# Reshaping a minibinder against a type VI secretion protein

The target is a type VI secretion protein from Enterobacterales: MAQHGRKALLVMLTGLLLCGCMSFKKTEPEVAYYHITFSATREANINKQQAPVPLKISVLTLRSDSAFMSADFFALHNKAASTLGDNLLGNEQFFLLPGGESIKISGEKKNERYYIGVIGEFQDLNNKTWRLIIPIVNAKKPPLYKFWNRQPPPQVIKVVANGQGLSVAENSGREK

The starting design is a 72-residue minibinder: MLSEKELAKKYKKFAKENGIDPYQPDPKDIKIVLDFFRKNFGDLKLLKRYKKASDEDLVAVEIAYVNDYLDQ

This is the structural model for those sequences.
């Protein structure tokens, strides 16, 4: 009785240790994080009175880039939800002060295809880039033997608005 | 909570009654305009992104928020 119980307990403890060691969890898909900073030069958004004014920025999270890049400004400004349908995952808006402090947005990739659409509501849209599309890419997996369980670094993006409109000044996820 | 259009209409009336330029208030009027928006919209300094903004900057953002409806 006692000898069989001790052997069964020992086997069960050994089996638990071996199952623990042999039951490698499949490496989870790495969560892709991103940080985007937005800034505007003093001259980015000039009203009819020739004064610099705050620039309204819309940040759209998207499943696809095609509808966003095909739509005109009116459709995205007034009818974004109907224009983008199920591809629109989120929308955040804020104002950039002329020559002011940058604003940071952070997030997590939620789909296999995931994009950040940026809209700048410039007073004068003529000859300005008022729209950007930025794919959020998967992070590279670290070598399994050294760095498993480490959170990958975020994709870092810098968006600048100036007299020519929006541009991407930095994107750590871009392969050249 | 007032819509952007309702807020713009109320602000335009307030500015006219007080002799304030609704698009670019003079420096002397910044505090009274800021108080109008605190009462009728909210305090933007409670938001992290505007925590360090000056009174003039806050007013500029508030006017930009309603700008689409100021001419209506």

The site spans target strands and neighbouring loops, where Pro54, Phe94, Phe95, Leu97 and Ile103 form a hydrophobic patch bordered by charged Lys56, Glu92 and Glu121. The binder meets it with Arg49 on helix 3, Tyr50 in the following loop, and one face of helix 4.

All structures and binding outcomes here are computed estimates, and none has been measured. Each round mutates the running best, and only mutations from a round that improves on it are carried forward.

## Round 1: Glu4Arg + Asp57Pro + Asn67Leu

Binder Asp57, on helix 4, rests against target Leu97, while Glu4 and Asn67 graze target Lys56 and Gln123, respectively. The predicted binding verdict on Glu4Arg + Asp57Pro + Asn67Leu: greatly worsened.

The variant has no reliable placement on the target. Proline may distort helix 4, or arginine may repel target Lys56, but the effects cannot be separated.

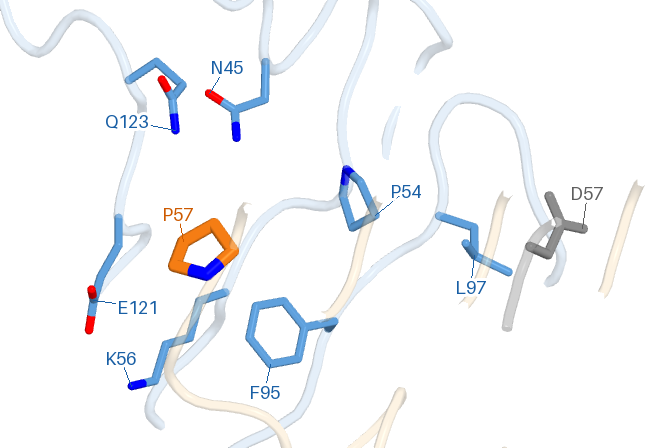
Asp57Pro is overlaid on the earlier pose near target Pro54, Phe95 and Leu97, with the old side chain gray, the new one orange and target residues blue. The close-ups each come from a single predicted structure, whose polar contacts are dashed; the text follows the consensus of the predictions, so the two can differ.

## Round 2: Asp57Gly + Glu62Leu + Asn67Gln

On binder helix 4, Asp57 leans on target Leu97, Asn67 brushes target Gln123, and Glu62 has no lasting partner. The binder with Asp57Gly + Glu62Leu + Asn67Gln is predicted to outbind the running best, and replaces it.

Gly57 only skims Leu97, and Leu62 and Gln67 make no consistent contact, but binder Tyr50 now packs against target Phe95 and Ile103. Removing a charge beside the hydrophobic patch may let the binder settle closer, though any of the three mutations could contribute.

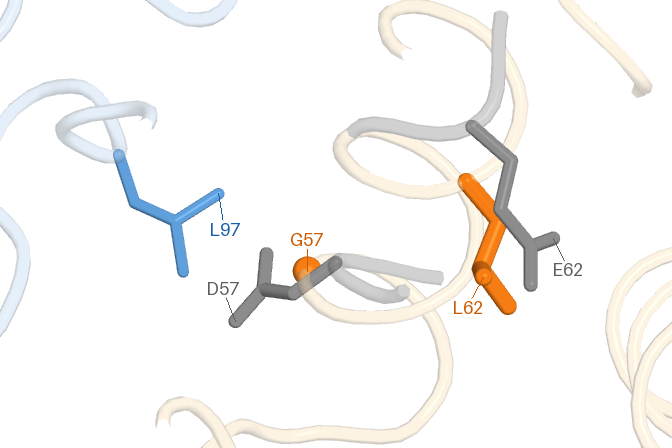
Asp57Gly and Glu62Leu are shown with target Leu97.

## Round 3: Tyr50Phe + Val61Ser

Besides its new packing, binder Tyr50 hydrogen-bonds to the backbone of target Phe95. Val61, on helix 4, covers target Phe95 and Leu97. It seems from the prediction that the Tyr50Phe + Val61Ser variant binds far less strongly than the running best.

No dependable complex emerges. Phenylalanine lacks the hydrogen-bonding hydroxyl, and serine offers little hydrophobic surface, so either loss could be responsible.

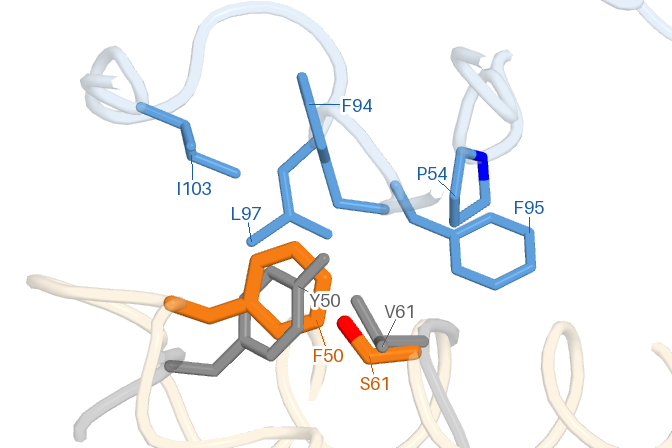
Tyr50Phe and Val61Ser are overlaid on the earlier pose beside target Phe95, Leu97 and Ile103.

## Round 4: Ala15Met + Ile32Lys + Asp35Lys

Binder Ala15, on helix 1, and Ile32 and Asp35, on helix 2, have no regular contact with the target. The Ala15Met + Ile32Lys + Asp35Lys mutant is expected to bind far less avidly than the running best.

Its position on the target is uncertain, and contacts offer no explanation. The mutations might disturb the binder's own fold.

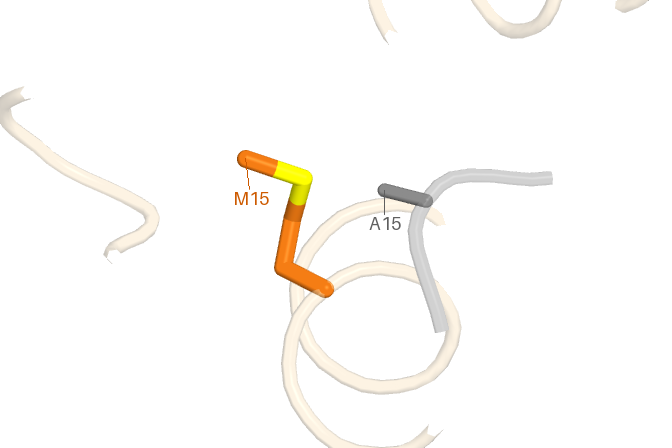
Ala15Met is shown with no target residue close enough to draw.

## Round 5: Ser3Thr + Phe14Tyr + Asp71Asn

Binder Ser3 lies in the opening loop, Phe14 on helix 1 and Asp71 on helix 4, none steadily touching the target. According to the prediction, the Ser3Thr + Phe14Tyr + Asp71Asn variant binds better than the running best, so all three are kept.

The new residues also stay off the target, but binder Asp68 now packs against target Lys56 and forms a salt bridge with it. This indirect gain may explain the improvement.

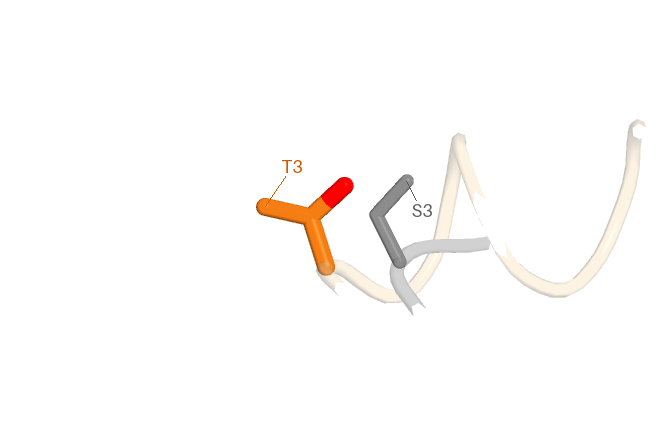
Ser3Thr is shown with no target residue in drawing range.

## Round 6: Ala60Val + Ala64Leu + Asp68Glu

Along binder helix 4, Ala60 grazes target Pro54, Ala64 nestles against Pro54 and Phe95, and Asp68 pairs with Lys56. Against the target, Ala60Val + Ala64Leu + Asp68Glu is predicted to make for a much worse binder.

No convincing bound arrangement appears. All three side chains grow, which may push a closely fitting helix away.

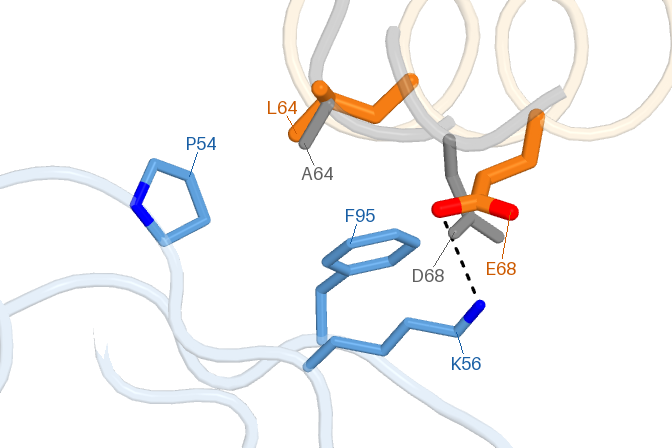
Ala64Leu and Asp68Glu are shown with target Pro54, Lys56 and Phe95.

## Round 7: Tyr50Phe + Ala60Val + Ala64Arg

Binder Tyr50 engages target Phe95 and Ile103, while both alanines face target Pro54, with Ala64 also touching Phe95. The computed binding verdict on Tyr50Phe + Ala60Val + Ala64Arg: sharply worsened.

The variant cannot be placed with confidence. Plausible causes are the missing tyrosine hydroxyl and the added bulk and charge over a hydrophobic surface.

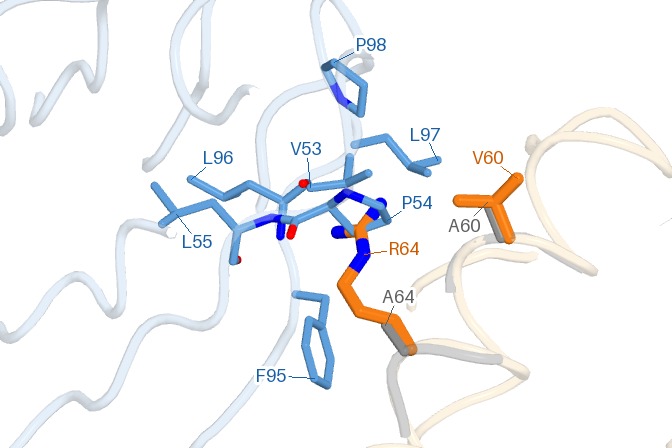
Ala64Arg and Ala60Val are overlaid on the earlier pose near target Pro54, Phe95 and Leu97.

## Round 8: Gln24Leu + Tyr65Phe

Binder Gln24 sits in a loop without a target partner, and Tyr65, on helix 4, lies against target Phe95. The binder with Gln24Leu + Tyr65Phe is predicted to underperform the running best.

Phe65 still meets Phe95, so the contacts leave the decline unexplained. Either the lost hydroxyl or the more hydrophobic loop might matter.

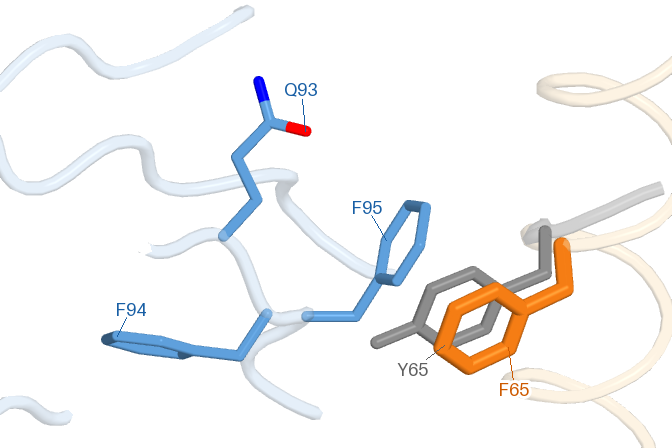
Tyr65Phe is shown with target Gln93, Phe94 and Phe95.

## Round 9: Tyr50Met + Gly57Ser + Asp68Glu

Binder Tyr50 holds target Phe95 and Ile103, Gly57 skims target Leu97, and Asp68 bridges to target Lys56. In the modelling, the Tyr50Met + Gly57Ser + Asp68Glu variant seems to bind much less strongly than the running best.

No trustworthy pose results. Methionine is hydrophobic but supplies neither tyrosine's flat ring nor its hydroxyl, a likely cost to which the other mutations may add.

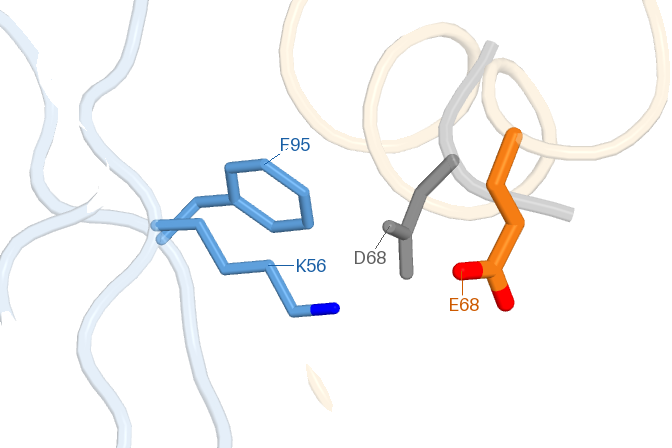
Asp68Glu is overlaid on the earlier pose beside target Lys56 and Phe95.

## Round 10: Gln24Asn + Arg49Trp

Binder Arg49 forms a salt bridge with target Glu92 and lies across Phe94 and Ile103, whereas Gln24 is off the interface. The Gln24Asn + Arg49Trp mutant should, by prediction, bind far less avidly than the running best.

The complex is left unresolved. Arg49Trp is the likelier cause, since a rigid, neutral ring cannot reproduce arginine's flexible stalk and charged tip.

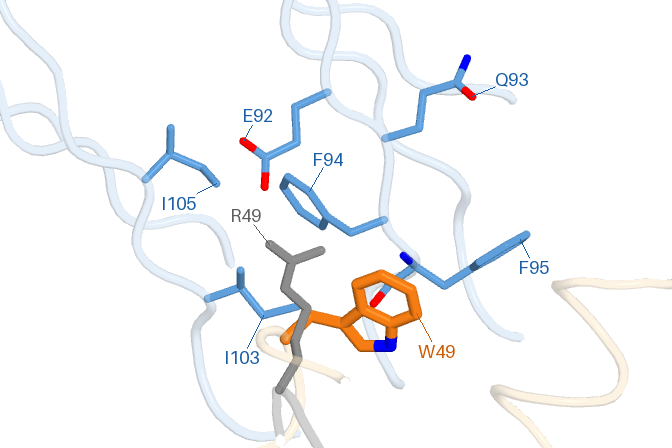
Arg49Trp is overlaid on the earlier pose near target Glu92, Phe94 and Ile103.

## Round 11: Ile32Lys + Phe36Tyr

Neither Ile32 nor Phe36, both on binder helix 2, keeps contact with the target. According to the prediction, the Ile32Lys + Phe36Tyr variant binds better than the running best, and both mutations are carried forward.

The gains lie elsewhere: binder Tyr50 reaches target Leu97, and binder Lys51 and Lys52 make backbone hydrogen bonds to target Glu101. Altered packing within the binder may reposition this loop. Ile32Lys also featured in round 4, so a losing combination does not condemn each of its members.

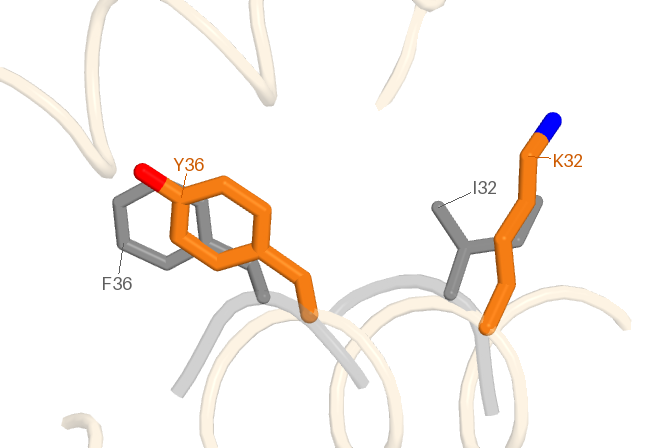
Ile32Lys and Phe36Tyr are shown with no target residue near enough to draw.

## Round 12: Lys51Gln + Asp68Glu

Binder Lys51 bonds through its backbone to target Glu101, and Asp68 pairs with target Lys56. Against the target, Lys51Gln + Asp68Glu is computed to make for a far worse binder.

Both backbone bonds to Glu101 disappear. Glu68 keeps the salt bridge and adds contact with target Phe95, but approaches the negative charge of target Glu121. Repulsion and a loosened loop probably outweigh the extra packing.

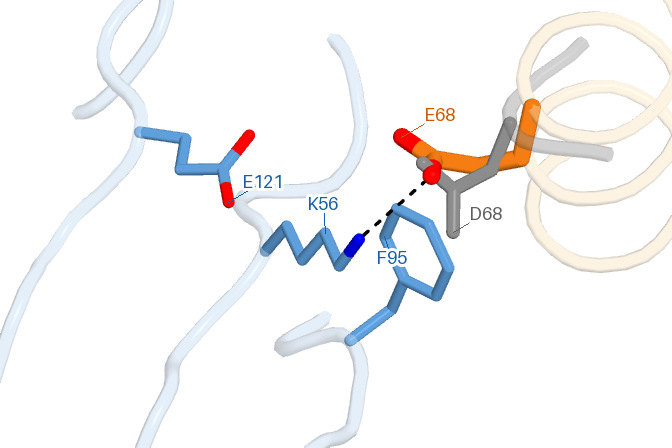
Asp68Glu is shown with target Lys56, Phe95 and Glu121.

## Round 13: Ala64Tyr + Tyr65Phe + Asp68Arg

Binder Ala64 fits against target Pro54 and Phe95, Tyr65 against Phe95, and Asp68 against Lys56. The modelled binding verdict on Ala64Tyr + Tyr65Phe + Asp68Arg: greatly worsened.

The binder adopts a different pose. Tyr64 touches target Lys56, Phe95 and Glu121, hydrogen-bonding to the last, while Phe65 and Arg68 lose their hold. Extra bulk and a reversed charge facing Lys56 plausibly force the move.

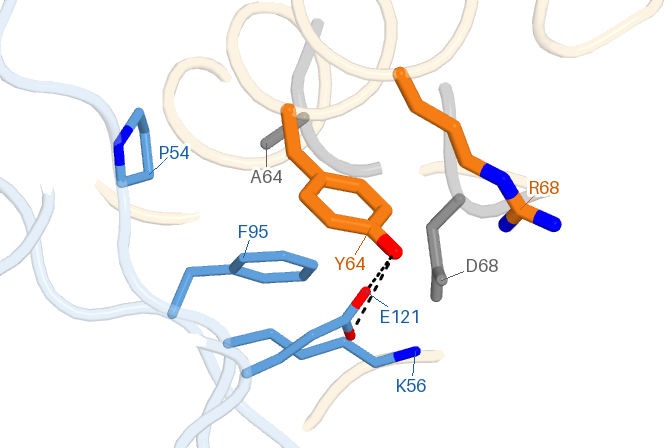
Ala64Tyr and Asp68Arg are shown with target Pro54, Lys56, Phe95 and Glu121.

## Round 14: Arg49Lys + Lys51Ala

Binder Arg49 spans target Glu92, Phe94 and Ile103, and the Lys51 backbone bonds to target Glu101. The binder with Arg49Lys + Lys51Ala is expected to underperform the running best.

Lys49 retains only Ile103, and Ala51 loses Glu101, although binder Asp68 picks up target Phe95. Positive charge alone may not replace arginine's reach, and the side chain at 51 may influence where its backbone sits.

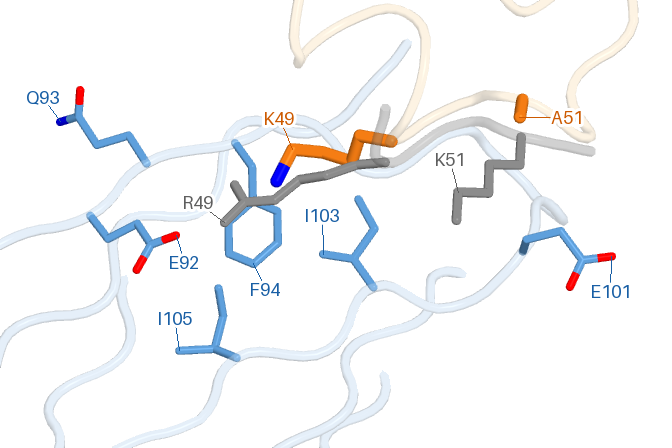
Arg49Lys and Lys51Ala are shown with target Glu92, Phe94, Glu101 and Ile103.

## Round 15: Arg49Lys + Lys51Ala + Asp68Glu

Binder Arg49 and Lys51 start with the same contacts as in round 14, and Asp68 bridges to target Lys56. It seems from the computation that the Arg49Lys + Lys51Ala + Asp68Glu variant binds far less strongly than the running best.

Lys49 pairs with target Glu92 but loses its packing, and both bonds to target Glu101 vanish. Glu68 contacts target Lys56 and Phe95 and again nears Glu121. Only Asp68Glu separates this variant from round 14, so it accounts for the steeper fall, perhaps because one extra methylene brings like charges together.

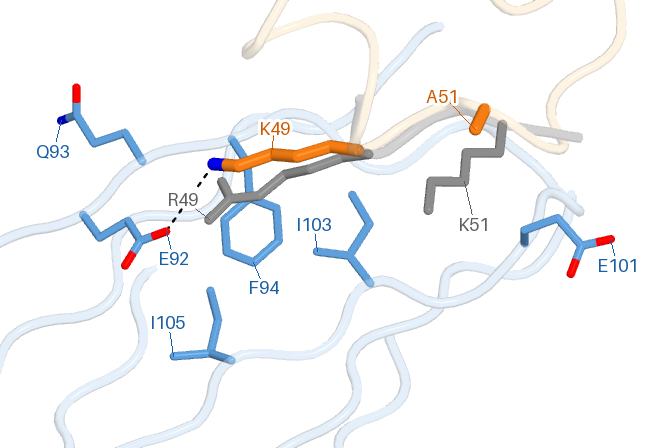
Arg49Lys and Lys51Ala appear beside target Glu92, Phe94, Glu101 and Ile103.

## Round 16: Tyr50Ala + Lys51Arg + Gly57Tyr

Binder Tyr50 contacts target Phe95, Leu97 and Ile103, Lys51 bonds to target Glu101, and Gly57 lies near Leu97. The Tyr50Ala + Lys51Arg + Gly57Tyr mutant is predicted to bind much less avidly than the running best.

No credible docking emerges. Alanine probably leaves a gap over the hydrophobic patch, while tyrosine at 57 may crowd Leu97.

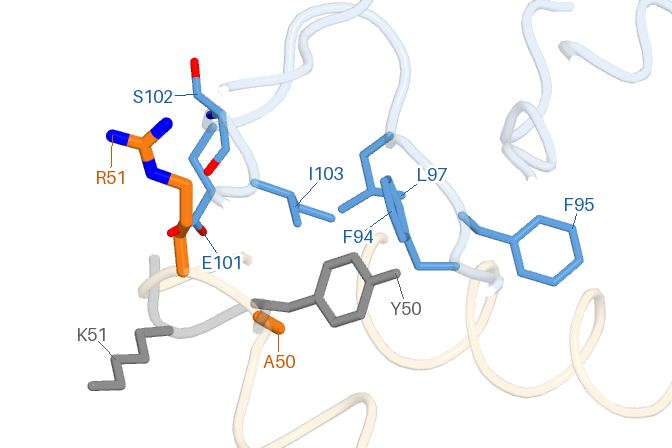
Tyr50Ala and Lys51Arg are overlaid on the earlier pose near target Phe95, Leu97, Glu101 and Ile103.

## What this target wants from a binder

The overall best design comes from round 11: MLTEKELAKKYKKYAKENGIDPYQPDPKDIKKVLDYFRKNFGDLKLLKRYKKASDEGLVAVLIAYVQDYLNQ

It carries Ser3Thr + Phe14Tyr + Ile32Lys + Phe36Tyr + Asp57Gly + Glu62Leu + Asn67Gln + Asp71Asn. It is predicted to bind far better than the start, with a confidently modelled interface.

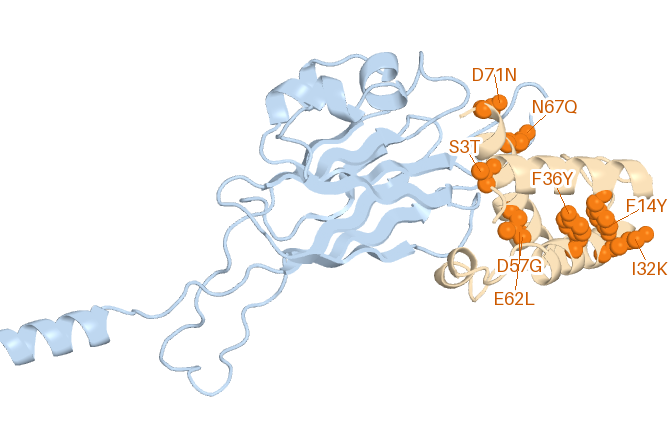
The whole final complex shows the target in pale blue and the binder in pale orange, with side chains that differ from the start as orange spheres.

The predictions favor a binder that covers the hydrophobic patch and pairs with the charges around it. Binder position 49 suits arginine, which reaches target Glu92 while lying on Phe94 and Ile103. Position 50 suits tyrosine, which bonds to the target's Phe95 backbone and touches Phe95, Leu97 and Ile103. Lysines at 51 and 52 present their backbone to target Glu101.

On helix 4, the favored pattern is glycine at 57, alanines at 60 and 64 against target Pro54, valine at 61 against Leu97, tyrosine at 65 against Phe95, and a short aspartate at 68 facing Lys56.

The predictions disfavor replacing Arg49 or Tyr50, adding bulk at 60 and 64, and lengthening or reversing the charged side chain at 68. Of these, only Asp68Glu is isolated by a comparison, and the rest are inferred from combinations. Every predicted gain keeps the main contact residues and changes their surroundings, apparently helping them sit better on the target.